The target was a bacterial HTH cro/C1-type domain-containing protein, with the sequence: MIEVTVDFMLLKRKMKSKDLAKEIGITPANLSILKTGKAHGVRFDTLSKICKALDCQPGDLLKYVPDDEDKGEDDEK

The starting antibody Fv (heavy and light residues prefixed H: and L:, target residues unprefixed, each chain numbered sequentially) was: VH: QVQLVQSGAEVKKPGASVKVSCKAFGYTFTNYQMHWVRQAPGQGLEWVGWIRVITGETNYAQKFQGRVTMTRDTSISTAYMELSRLRSDDTAVYYCAREWMISSPEEIWGQGTMVTVSS VL: DIQMTQSPSSVSASVGDRVTIACRASESVYILLNWYQQRPGKAPQLLIYAASRLASGVPSRFSGSGSGTDFTLTINSLQPEDFATYYCQQEYPTDYTFGGGTKLEIK

Predicted starting complex, target first:
């Protein structure tokens, strides 16, 4: 799955969620959907604006986290 | 392969200035903030400030306001810290350190630069 | 400025022991607290970031916990290479400050 880490970057850069929303030109409600991982995607232009505002790379905002079923099984123990 | 290489040790008299360099290797210099931290002999760590390498924006510890200047030259991937009006209690090892990020959860430190201030 | 109080200032321990080091901030720093290890004559190395996350290459015998004002570094089974000085450091809100350090010595 993809973990969204925008809240951590907001904390690290000492920026409020509402100020990020204003800077990147989206509503606080739409930013909340993205931050909570409920968005079905993010446009590259929006992602670019977030990276600029938070002085970071896309990998600081989006993290691949393997599911439990992606863990390797023991072969024989 | 990722490393920070600092300029050599300096001996200064009180009232002088010192400029320490920190050259970055093996990563995109403009992607990370750079911190400067000092350590007096036998003492703990003291944060001096940071520079946002992409923009040149700086933030200095209150103790150093008016005496420290942090700059960078992105064409040679080098950060600088200049400390003016030196006093004997500025004698310390000065480190540069690249900030950690979620995508790069390690901090890279330079080897340190000893600055000795004596009469 | 946020003041960081670190305790104890030194501790003597044996290989295999469990050691706990405390760090208290004068105001909430949320989870923006890091732990560093410094061996004599060496630059500091990041151990723990964001209160509890292990930095790259750090052994699992190290752990961090806490949030707000009270934080703990735990070393579960001391190894010879763990005898060093340990610092906490906050990075919230604007100034970054270090604790006074805890020197971990072999008994």
């Amino acid at each position: 799955m993809i973990e969204v880490t925008v809240d951590f970057m907001l904390l690290k850069r000492k920026m409020k969620s509402k100020d990020l929303a204003k800077e990147i030109g989206i509503t606080p409600a739409n930013l909340s959907i993205l931050k909570t991982g409920k968005a079905h995607g993010v446009r590259f232009d929006t992602l670019s604006k977030i990276c600029k505002a938070l002085d970071c790379q896309p990998g600081d905002l989006l993290k691949y986290v393997p599911d439990d079923e992606d863990k390797g099984e023991d072969d024989e123990k | 392969q990722v490393q920070l290489v600092q300029s050599g040790a300096e001996v200064k008299k009180p009232g002088a200035s010192v400029k320490v360099s920190c050259k970055a290797f093996g990563y995109t210099f403009t992607n990370y903030q750079m911190h400067w931290v000092r350590q007096a002999p036998g003492q703990g760590l003291e944060w001096v400030g940071w520079i946002r390498v992409i923009t040149g924006e700086t933030n200095y510890a209150q103790k150093f306001q008016g005496r420290v200047t942090m700059t960078r030259d992105t064409s040679i991937s080098t950060a600088y810290m200049e400390l003016s009006r030196l006093r004997s209690d500025d004698t310390a090892v000065y480190y540069c350190a690249r900030e950690w990020m979620i995508s790069s959860p390690e901090e890279i430190w330079g080897q340190g630069t000893m600055v000795t201030v004596s009469s | 400025d946020i003041q960081m109080t670190q305790s104890p200032s030194s501790v003597s321990a044996s290989v295999g022991d469990r050691v706990t080091i405390a760090c208290r901030a004068s105001e909430s720093v949320y989870i923006l607290l890091n732990w560093y290890q410094q061996r004599p004559g060496k630059a500091p190395q990041l151990l723990i970031y964001a209160a509890s996350r292990l930095a790259s290459g750090v052994p699992s015998r190290f752990s961090g916990s806490g949030s707000g004002t009270d934080f703990t570094l735990t070393i579960n089974s001391l190894q010879p290479e763990d005898f060093a000085t340990y610092y906490c450091q906050q990075e919230y809100p604007t100034d970054y400050t270090f604790g006074g350090g805890t020197k971990l010595e072999i008994k």

All structures and binding outcomes here were computed, and none came from measurement.

## Variant 1: L:P93A

L:P93A replaced a CDR-L3 proline that only grazed K14. Its predicted effect was to improve binding over the starting design, and the variant became the parent.

The alanine was just as marginal to K14, while the L:E91 salt bridge to K12 and the contacts of L:Y30 with L11 and L:Y92 with K14 disappeared. The contacts did not explain the gain, though removing proline may have relaxed the loop.

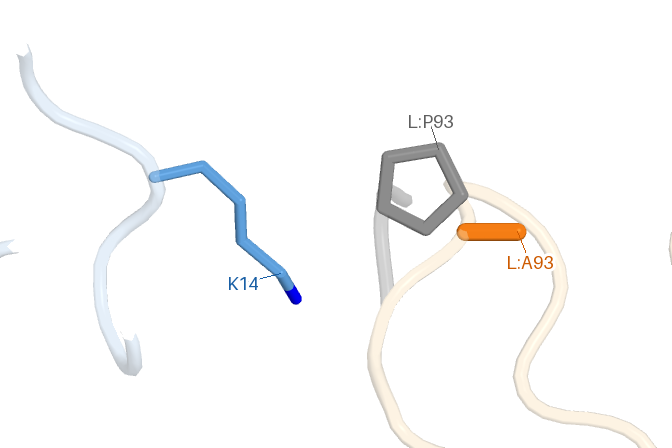
L:P93A beside K14, with the old side chain in gray, the new one in orange and the target in blue. These views use one predicted model apiece and draw its polar contacts as dashes; the text counts only contacts that most of the models share.

## Variant 2: H:W100Y, H:M101L

Both substitutions lay in CDR-H3. H:W100 rested against F8 and K12 and made a backbone hydrogen bond to K12, while H:M101 touched M9, K12, R13, C56 and D60. The binder bearing the pair was predicted to perform like the parent, which was kept.

Tyrosine reproduced the tryptophan's contacts, but leucine no longer reached R13 or C56. Gains elsewhere, including the restored L:E91 salt bridge, may have balanced this and the loss of the L:Y96 hydrogen bond to K14.

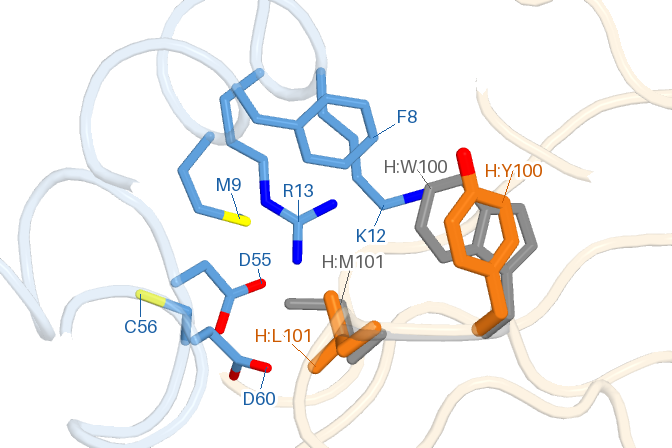
H:W100Y and H:M101L with F8, M9, K12, R13, C56 and D60.

## Variant 3: L:T94Y

L:T94Y enlarged a CDR-L3 residue that had no stable contact with the target. The computed result was a regression from the parent, and the substitution was dropped.

The tyrosine found no partner either, and H:I102 stopped packing against D60. The harm was probably indirect.

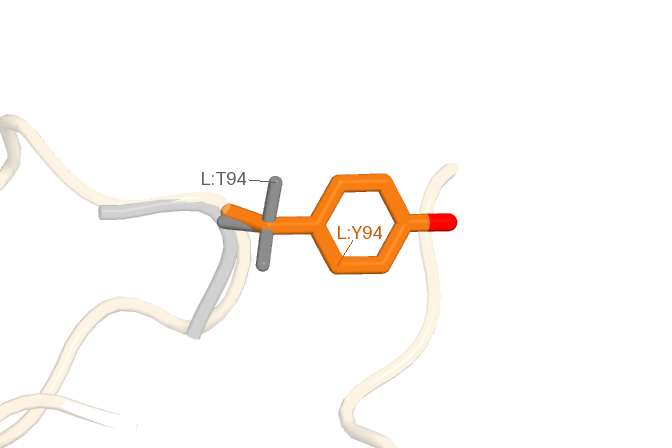
L:T94Y, with no target residue near enough to draw.

## Variant 4: H:I102L, L:T94Y

L:T94Y was paired with H:I102L in CDR-H3, where the isoleucine touched F8, M9 and D60 and made a backbone hydrogen bond to D60. Together they did essentially nothing to predicted binding, so the parent stayed.

Leucine lay against T5 and F8 without the D60 bond, and L:Y94 again made no lasting contact. Since L:T94Y alone had been harmful, the leucine appeared to compensate for it.

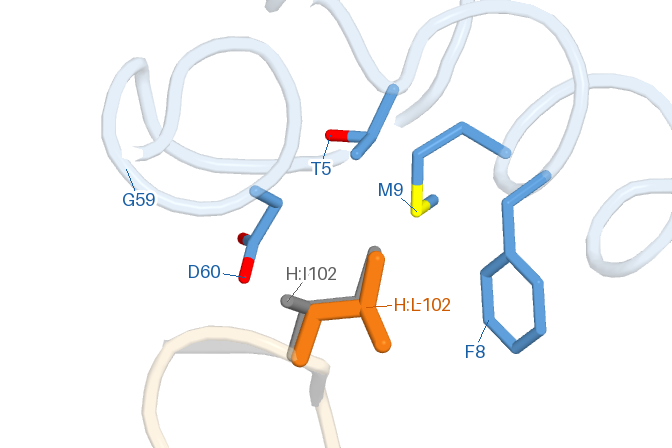
H:I102L among T5, F8, M9, G59 and D60.

## Variant 5: H:M101L

H:M101L alone replaced the methionine that spanned M9, K12, R13, C56 and D60. The binder bearing it underperformed the parent in the prediction and was set aside.

Leucine again gave up R13 and C56, although the L:E91 salt bridge returned. Its shorter reach may have been the cost, but the neutral result alongside H:W100Y suggested that this depended on its neighbours.

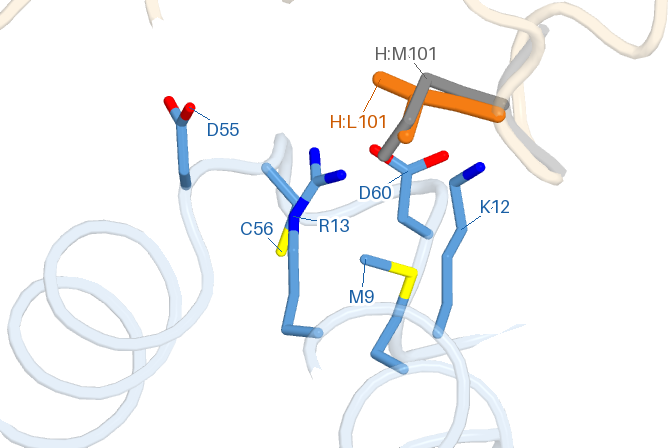
H:M101L with M9, K12, R13, D55, C56 and D60.

## Variant 6: L:Y96R

L:Y96R replaced the CDR-L3 tyrosine that hydrogen-bonded to K14. The modelled result was a step back from the parent, which remained in place.

Arginine made no stable target contact, though L:E91 regained its bridge to K12. The lost bond may have mattered, as may the added positive charge near the basic stretch of K12, R13 and K14.

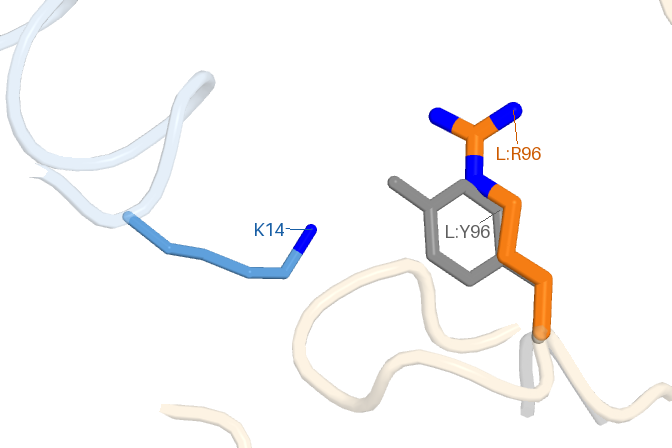
L:Y96R beside K14.

## Variant 7: H:W100D, L:L32I, L:A93V

In the parent, H:W100 touched F8 and K12, L:L32 in CDR-L1 touched L11 and K12, and L:A93 brushed K14. Substituting all three sharply reduced predicted binding, and none of the changes was kept.

The variant could not be placed reliably on the target. Trading an aromatic ring for a small charged group beside F8 was a plausible cause, but that substitution was not isolated.

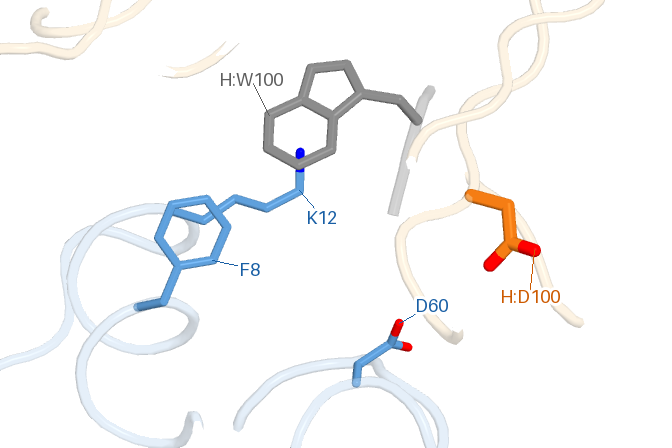
H:W100D overlaid on the parent's pose, with F8, K12 and D60.

## Variant 8: H:Q33T, H:I54H, H:I102Y

H:Q33 in CDR-H1 lay at the fringe of R13 and D55, H:I54 in CDR-H2 grazed D55, and H:I102 met F8, M9 and D60. The binder bearing the three substitutions was predicted to fall far below the parent and was discarded.

H:T33 had no lasting contact, and H:H54 hydrogen-bonded to D55. H:Y102 reached T5, F8 and K63 but lost the backbone bond to D60, while H:M101 left R13 and L:Y96 left K14. The bulky tyrosine may have displaced CDR-H3, though the other substitutions could have contributed.

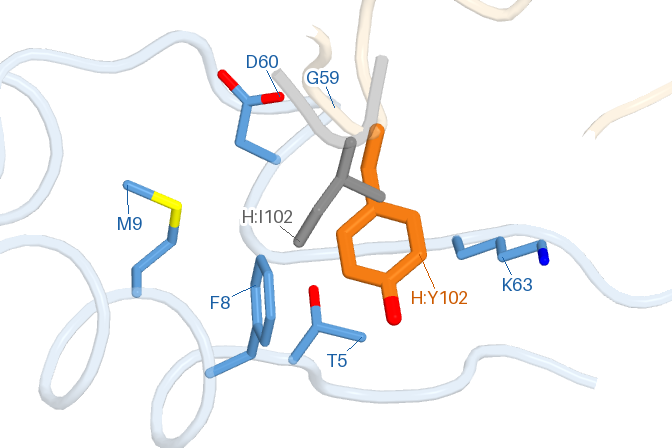
H:I102Y with T5, F8, M9, G59, D60 and K63.

## Variant 9: H:W100Y, H:I102L, L:Y96L

These substitutions replaced the tryptophan on F8 and K12, the isoleucine on F8, M9 and D60, and the tyrosine bonded to K14. The computed result was an improvement, and this variant became the parent.

H:Y100 preserved the tryptophan's contacts, H:L102 met T5 and F8 while keeping the backbone bond to D60, and the L:E91 salt bridge returned. L:L96 had no stable contact, so the tyrosine's bond to K14 was dispensable here. Variant 4 pointed to H:I102L as a contributor, but the credit could not be divided.

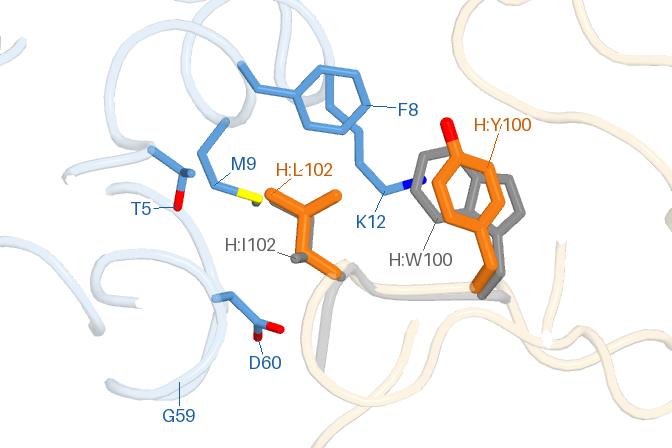
H:W100Y and H:I102L with T5, F8, M9, K12, G59 and D60.

## Variant 10: H:Q33W

H:Q33W put a large ring where glutamine had only skimmed R13 and D55. It left predicted binding essentially unchanged and was not adopted.

Tryptophan lay against R13 and hydrogen-bonded to D55, and H:R52 was no longer close to the like-charged R13. However, H:N31 lost its hold on Q57, so gains and losses may have cancelled.

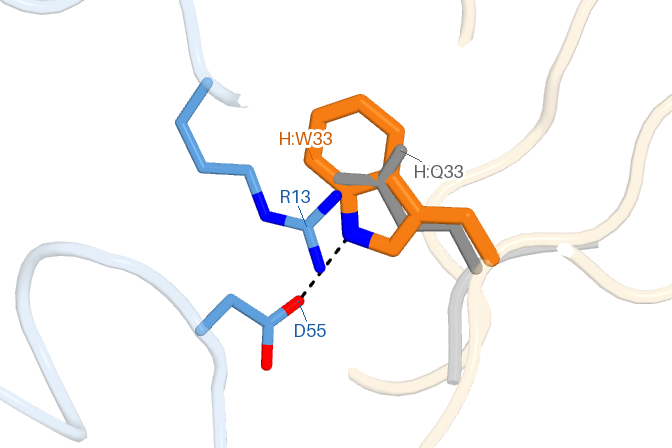
H:Q33W beside R13 and D55.

## Variant 11: H:R52F

H:R52F removed a CDR-H2 arginine that packed against D55 and formed a salt bridge with it, despite lying near R13. The binder bearing it was predicted to underperform the parent by a wide margin and was rejected.

No reliable pose emerged. Phenylalanine cannot pair with a carboxylate, so the D55 salt bridge was probably an anchor worth more than any relief from repulsion by R13.

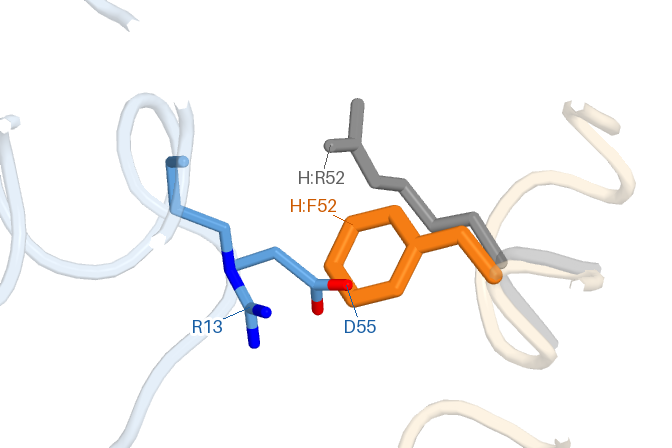
H:R52F overlaid on the parent's pose, with R13 and D55.

## Variant 12: H:E99D, H:M101N, H:L102R

Within CDR-H3, H:E99 formed salt bridges with K12 and R13, H:M101 lay among M9, K12, R13, C56 and D60, and H:L102 touched T5, F8 and D60. The modelled result of replacing them was a large regression, and the parent stood.

The shorter aspartate bridged only to K12. Asparagine hydrogen-bonded to R13 and touched D60 but left M9, K12 and C56. Arginine bonded to T5 and the backbone of G59, D60 and L62, yet approached the positive K63. The new polar bonds apparently did not repay the lost nonpolar packing and poorer charge pairing.

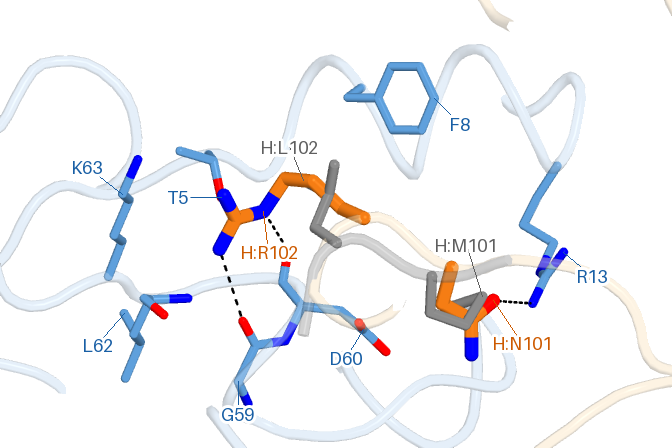
H:M101N and H:L102R with T5, F8, R13, G59, D60, L62 and K63.

## Variant 13: H:M101L, L:L32M

H:M101L again replaced the methionine on M9, K12, R13, C56 and D60, this time with L:L32M, where leucine touched F8 and L11. The effect was to improve predicted binding, and the pair was carried forward as the new parent.

H:L101 kept only M9, K12 and D60, as before, while L:M32 held F8 and L11 and also reached K12. The longer, flexible methionine may have supplied the gain, although neither substitution was tested alone in this background.

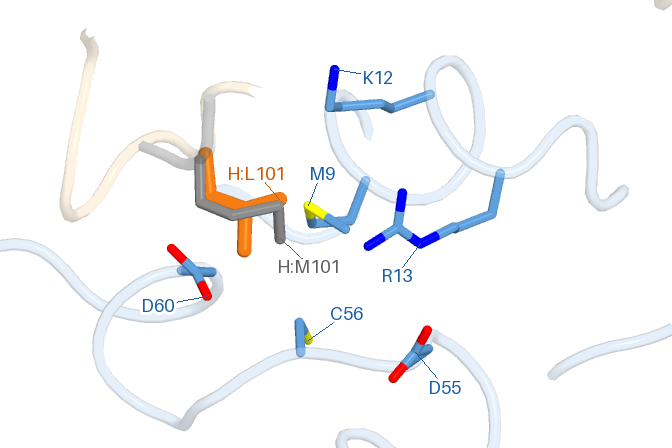
H:M101L amid M9, K12, R13, D55, C56 and D60.

## Variant 14: H:Q33T, L:M32L

H:Q33 now rested against R13, and L:M32 covered F8, L11 and K12. The binder bearing threonine and leucine in their places underperformed the parent in the prediction and was dropped.

Threonine only skimmed R13 and D55, and leucine fell short of K12. This fitted a benefit from longer side chains at either position, without separating the two.

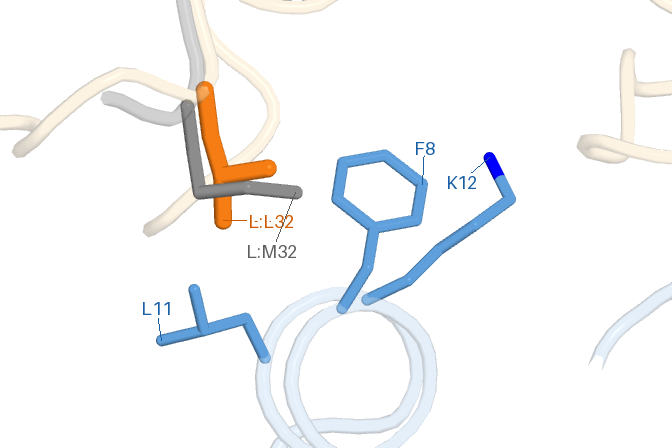
L:M32L with F8, L11 and K12.

## Variant 15: H:I54L, H:E99R, H:L102I

H:I54 grazed D55, H:E99 paired with K12 and R13, and H:L102 touched T5 and F8 with a backbone bond to D60. The computed result of the three substitutions was a steep regression, and the parent was retained.

The pose shifted. H:R99 had no stable contact, H:I102 moved to F8 and M9 without the D60 bond, and H:L54 only brushed Q57. Packing of H:N31, H:Q33 and H:R52 against the target was lost too. Charge reversal opposite K12 and R13 was the likeliest cause, though it was not isolated.

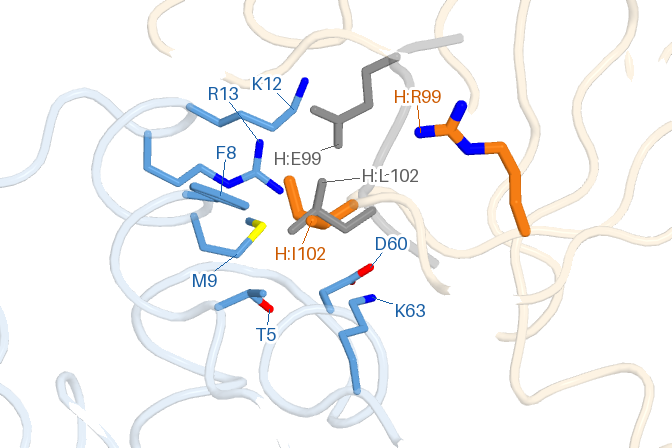
H:E99R and H:L102I with T5, F8, M9, K12, R13, D60 and K63.

## The design and the target's preferences

Variant 13 was the best overall, with a confidently modelled interface and predicted binding far better than the start. It carried H:W100Y, H:M101L, H:I102L, L:L32M, L:P93A and L:Y96L.

Its sequence was: VH: QVQLVQSGAEVKKPGASVKVSCKAFGYTFTNYQMHWVRQAPGQGLEWVGWIRVITGETNYAQKFQGRVTMTRDTSISTAYMELSRLRSDDTAVYYCAREYLLSSPEEIWGQGTMVTVSS VL: DIQMTQSPSSVSASVGDRVTIACRASESVYIMLNWYQQRPGKAPQLLIYAASRLASGVPSRFSGSGSGTDFTLTINSLQPEDFATYYCQQEYATDLTFGGGTKLEIK

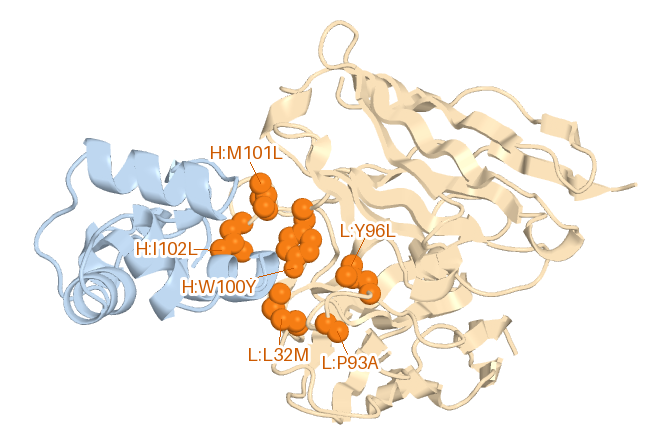
The final complex, with the target in pale blue, the binder in pale orange and side chains that differ from the start as orange spheres.

The predictions favored nonpolar packing across the target's helical F8, M9, L11 and K12 and the nearby loop residue T5. That meant an aromatic ring at position H:100, leucine at H:102, and methionine at L:32 together with leucine at H:101, where leucine's value depended on context. Hydrogen bonds from H:L102 and H:S103 tied CDR-H3 to D60.

Around this patch they favored complementary charges: arginine at H:52 for D55, glutamate at H:99 for K12 and R13, and the unchanged L:E91 for K12. In CDR-L3, alanine was preferred to proline at L:93, and L:96 did not need to bond to K14.

The single substitutions argued against phenylalanine in place of H:R52, arginine at L:96 and tyrosine at L:94. The combined ones warned, less directly, against shortening or reversing the charge of H:E99, threonine at H:33, tyrosine at H:102, and charged or small polar residues at H:100 through H:102. Added hydrogen bonds did not improve predicted binding when established contacts were lost along the way.